Designing an antibody against an 8-oxo-dGTP diphosphatase

A histidine sits on a loop of our target, with a ring that can both form hydrogen bonds and rest against hydrophobic side chains. The target is the 8-oxo-dGTP diphosphatase of Candidatus Woykebacteria, and the binder is an antibody Fv whose two chains meet at that histidine.

Here is the target: MENLKKQITIVLGCLIKDQKVLLDQRNEPECPDAHLKWELPGGKIEFGETPTQAIEREFLEETGIKVRAKKVINYARSSVWDYEWGQNHVNVFAFECEYIGESEFPLDHRIEKIAWVDLTKLKELPTLPGTVETVTICAGKP

And here is the starting design: VH: EVQLQQSGPELVKPGASVKISCKASGYDLDSDDVNWMKQSPEKSLEWIGEINTDYGIATDNQKFKAKATLTVDKSSSTAYMQLKSLTSEDSAVYYCARKGLAYWGQGTSVTVSS VL: DIVLTQSPASLAVSLGQRATISCRASESLIKNKFNYLQWYQQKPGQPPKVLIYAASKLASGVPARFSGSGSGTDFSLNIHPVEEDDIAMYFCQQGKYLPFTFGGGTKLEIK

Every structure and effect we discuss comes from computational prediction, and none has been measured. Antibody residues carry H: or L: for the heavy or light chain, target residues have no prefix, and numbering is sequential along each chain. We compare each candidate with the baseline, the best design so far.

We begin with H:I57L in CDR-H2, where isoleucine rests against Glu30. Predicted binding is essentially unchanged, and the baseline stands. Leucine meets the same glutamate, so either aliphatic shape seems to serve.

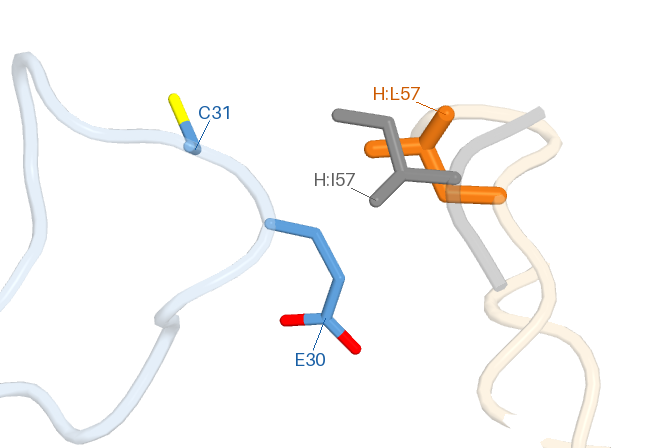
H:I57L beside Glu30 and Cys31, with the old side chain gray, the new one orange and target residues blue. Here and below, any dashes link polar atoms that lie close in one sampled model; some don't hold up in repeat predictions, and the text doesn't count them.

Next is L:F34L in CDR-L1, where phenylalanine only grazes Glu104 and Phe105. The change is predicted to be harmful, and we drop it. The candidate cannot be placed reliably on the target, so we can only guess that the broad ring matters more than its faint contacts suggest.

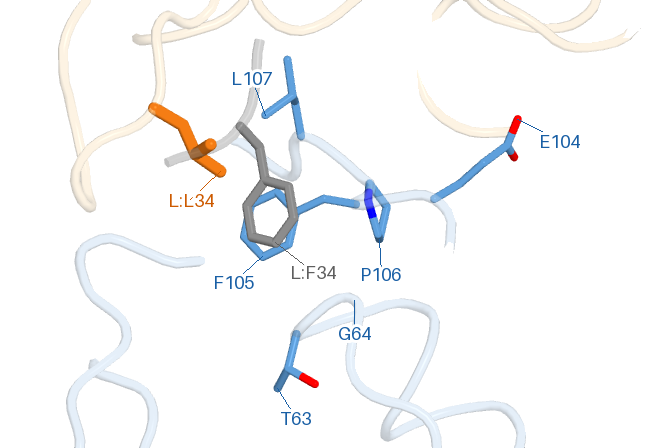
L:F34L with Gly64, Glu104, Phe105 and Leu107.

Now take H:S31E + L:F100L. The serine in CDR-H1 lies against Lys44, and the phenylalanine in CDR-L3 against our histidine, His109. Predicted binding is greatly reduced, so neither change stays. A glutamate near a lysine sounds attractive, but no trustworthy arrangement of the complex emerges, and we cannot say which change does the damage.

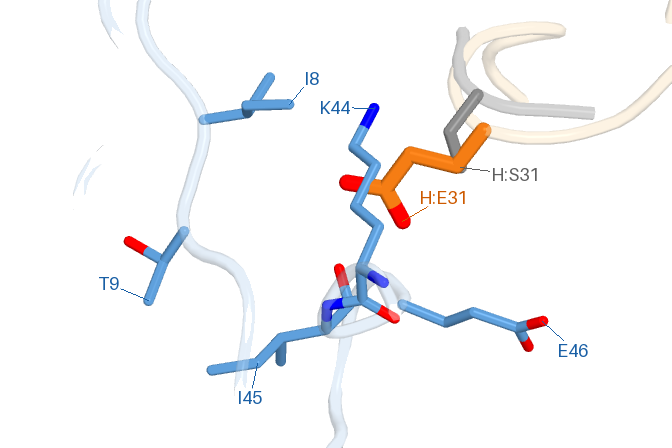
H:S31E, laid onto the earlier design's pose, near Ile8, Lys44 and Glu46.

Back in CDR-H2, H:Y55R replaces a tyrosine that leans on Tyr83. Predicted binding is improved, and this becomes the baseline. Arginine still lies against Tyr83, while H:Asp30 gains a backbone hydrogen bond with Lys44 and the framework's H:Ser75 reaches Leu4. A flat, positive guanidinium group plausibly suits an aromatic ring with the acidic Glu28 nearby.

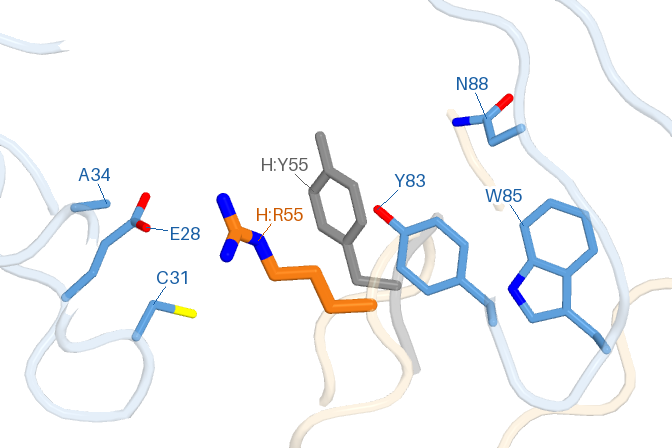
H:Y55R among Glu28, Cys31, Tyr83 and Trp85.

In CDR-L1, L:Y36Q changes a tyrosine that sits against Leu107. This is predicted to be helpful, and we carry it forward. Glutamine hydrogen-bonds to the backbone of Leu107, and new contacts join H:Asp54 to Tyr83, L:Lys31 to Glu112 and L:Ala54 to Glu104. Loops often leave backbone groups exposed, and a slim, flexible amide may reach them more easily than tyrosine can.

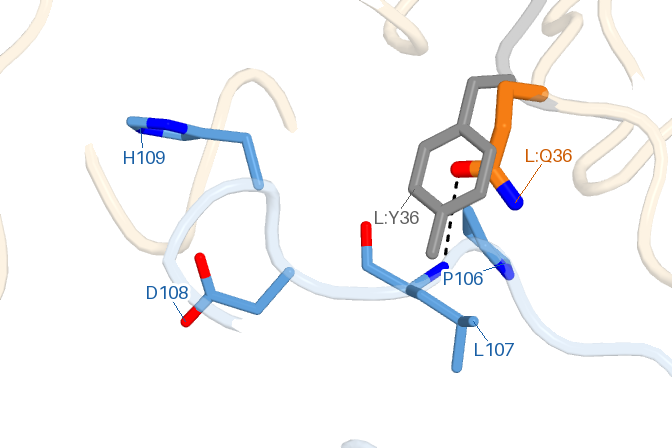
L:Y36Q alongside Pro106, Leu107, Asp108 and His109.

With L:F100S, we change just the phenylalanine that meets His109. Predicted binding is reduced, so phenylalanine stays. Serine makes no lasting contact with the target, probably because it is too short to cover the histidine ring.

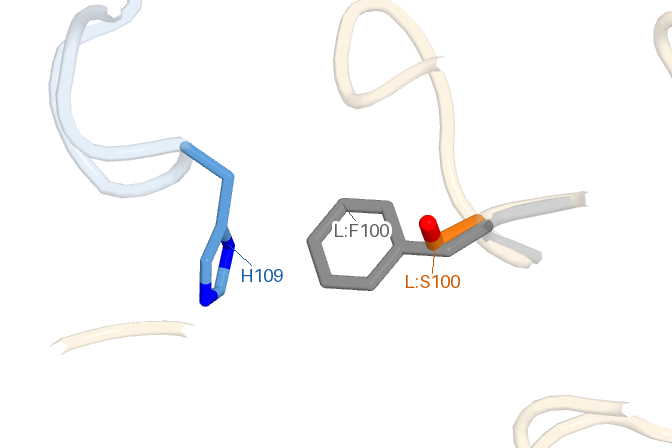
L:F100S and the target's His109.

Consider H:D33W + L:Q38V. The aspartate in CDR-H1 forms a salt bridge with Arg110, and the glutamine in CDR-L1 just brushes Pro106. The pair is predicted to be harmful and is set aside. Tryptophan presses against Glu30 and Arg110 but offers no charge, and valine finds no consistent partner. Although L:Gln36 gains packing with Leu107, the baseline's salt bridge from H:Arg55 to Glu28 disappears, as do contacts from L:Phe34 to Leu107 and L:Ala54 to Glu104. Lost charge pairing is a likely cost, though we cannot separate the two changes.

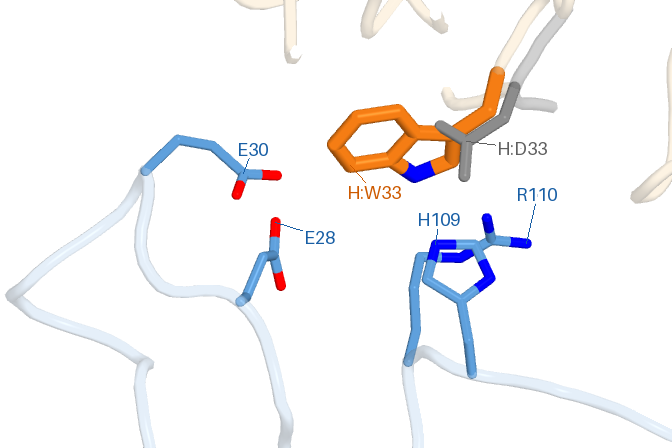
H:D33W with Glu28, Glu30, His109 and Arg110.

Another candidate is H:S31N + L:F34M. In the present baseline the serine only skims Lys44, while the phenylalanine lies against Glu104 and Leu107. Here predicted binding is reduced, and we keep neither. Asparagine also skims Lys44, methionine keeps the ring's partners and adds Phe105, and H:Asp30 gains a salt bridge with Lys44. These contacts do not explain the loss.

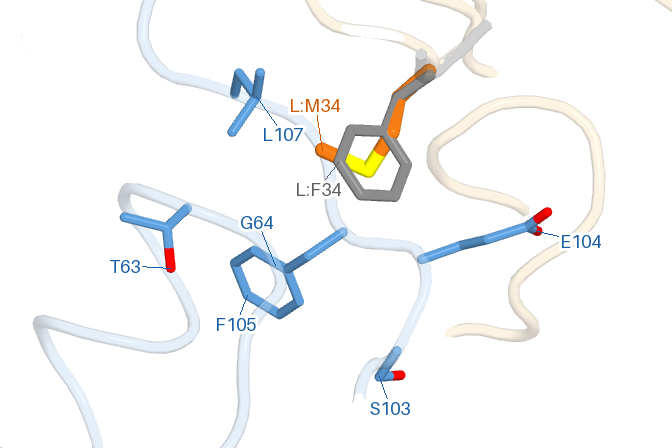
L:F34M near Gly64, Glu104, Phe105 and Leu107.

Moving to CDR-L2, L:K57R replaces a lysine that hydrogen-bonds to Ser103. The swap is predicted to be harmless but brings no clear gain, so lysine remains. Arginine rests on Phe105 instead, perhaps trading one modest interaction for another.

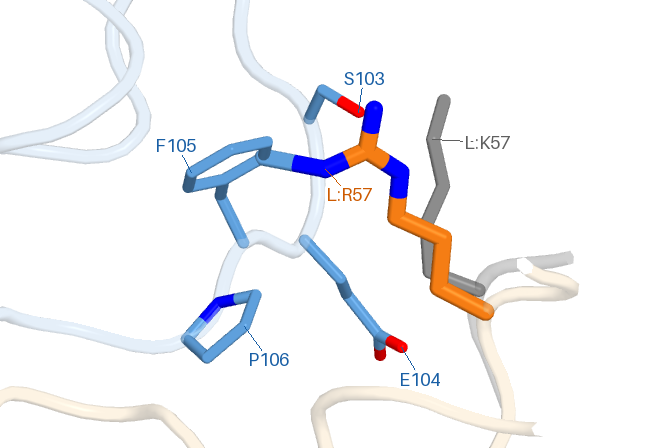
L:K57R beside Ser103, Glu104 and Phe105.

In CDR-H2 we come to H:D54E + H:G56V. The aspartate touches Tyr83 and has a backbone hydrogen bond with Trp85, while the glycine has no regular partner. Predicted binding is improved, and both changes enter the baseline. Glutamate keeps the aspartate's contacts and adds hydrogen bonds to Tyr83 and Asn88. Valine lightly brushes Trp85, and L:Ala54 loses touch with Glu104. Glutamate's extra methylene may bring its carboxylate within reach of those donors, but valine could also help by stiffening the loop, so the credit belongs to the pair.

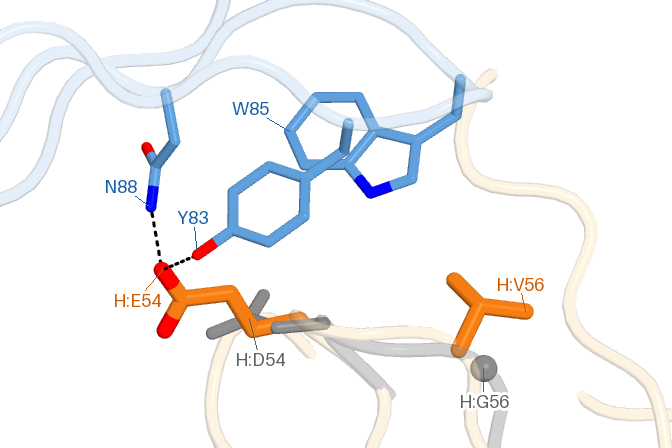
H:D54E + H:G56V with Tyr83, Trp85 and Asn88.

In CDR-H3, H:G100N adds a side chain where glycine makes no persistent contact. That leaves predicted binding about unchanged, and we keep glycine. Asparagine meets Asp108, H:Asn52 hydrogen-bonds to Glu28 and L:Ala54 touches Pro106, but the backbone bond between H:Asp30 and Lys44 is lost. The gains and the loss may cancel.

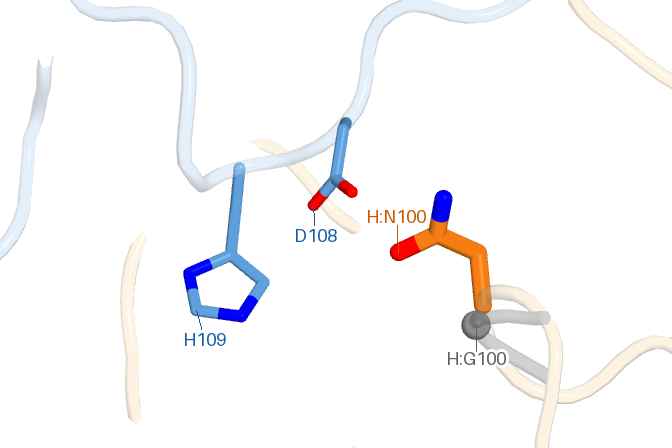
H:G100N near Asp108 and His109.

We return to CDR-L1 for L:Q36L. In this baseline, the glutamine makes only glancing contact with Pro106 and Leu107. The change is predicted to be very harmful, and glutamine stays. Leucine scarcely reaches Leu107, and the bond between H:Asp30 and Lys44 again disappears. Unlike glutamine or tyrosine, leucine has no polar group to offer the target's backbone. That may matter, but such faint contacts do not account for the size of the effect.

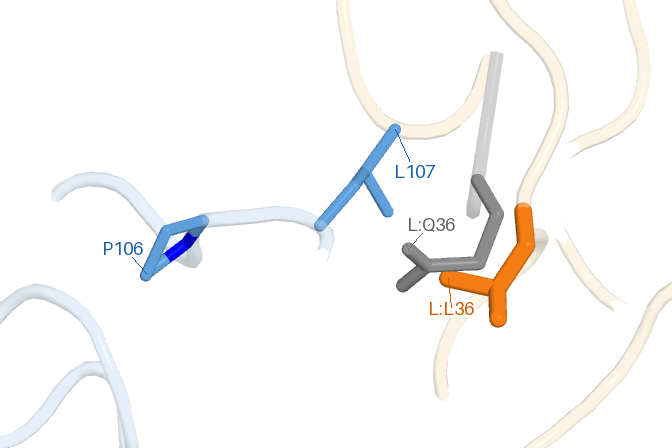
L:Q36L beside Pro106 and Leu107.

H:A102K changes a CDR-H3 alanine that has no settled contact with the target. Predicted binding is effectively unchanged, so the baseline holds. Lysine finds no partner either, presumably because this position is too far from the target.

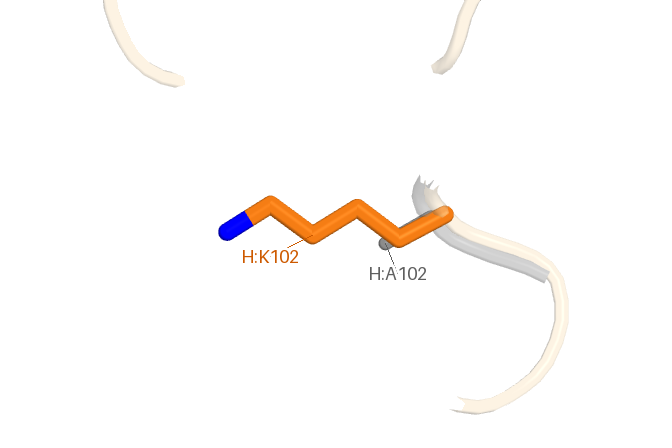
H:A102K, with no target residue close enough to draw.

Then there is L:K57N, where the lysine now rests on Phe105 as well as bonding to Ser103. This is predicted to be harmless, without a gain to carry forward. Asparagine touches and hydrogen-bonds to Glu104, which suggests that this stretch offers alternative partners to different polar side chains.

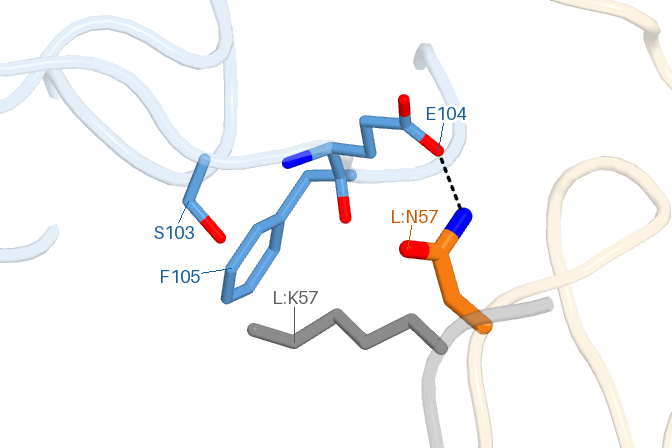
L:K57N with Ser103, Glu104 and Phe105.

The best design overall therefore carries H:D54E + H:Y55R + H:G56V + L:Y36Q. Its predicted binding is greatly improved over the start, though confidence in the modelled interface is only moderate.

Here is its sequence: VH: EVQLQQSGPELVKPGASVKISCKASGYDLDSDDVNWMKQSPEKSLEWIGEINTERVIATDNQKFKAKATLTVDKSSSTAYMQLKSLTSEDSAVYYCARKGLAYWGQGTSVTVSS VL: DIVLTQSPASLAVSLGQRATISCRASESLIKNKFNQLQWYQQKPGQPPKVLIYAASKLASGVPARFSGSGSGTDFSLNIHPVEEDDIAMYFCQQGKYLPFTFGGGTKLEIK

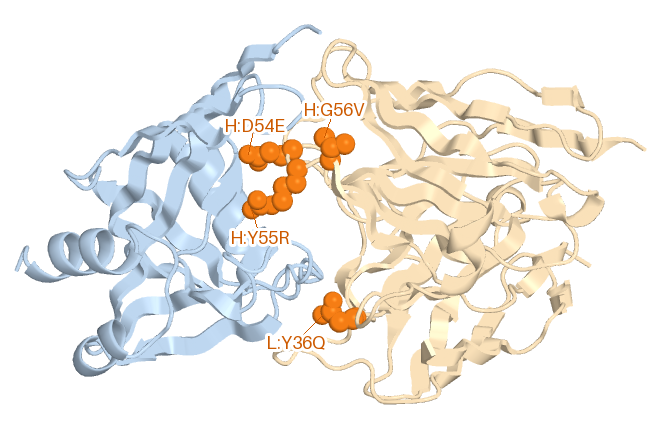
The whole final complex, with the target pale blue, the binder pale orange and the side chains that differ from the start as orange spheres.

So what does this target want from a binder? At His109, the predictions favor the aromatic ring of L:Phe100, accompanied in the model by packing from L:Leu98 and a hydrogen bond from H:Glu50. Next door, Arg110 pairs with the acids H:Asp33 and H:Glu50. Around Tyr83, they favor H:Arg55, which also bridges to Glu28, and the longer acid H:Glu54 together with H:Val56. Near Leu107, they favor an amide at L:Gln36 and a ring at L:Phe34, while L:Lys31 and L:Asn32, both untested, bond to the target's backbone farther along.

The predictions tolerate leucine for H:Ile57, arginine or asparagine for L:Lys57, and the changes tried in CDR-H3. They argue against leucine in place of L:Phe34 or L:Gln36, and against a small polar residue in place of L:Phe100. Replacing H:Ser31, H:Asp33 or L:Gln38 also calls for caution, although that evidence comes only from paired changes.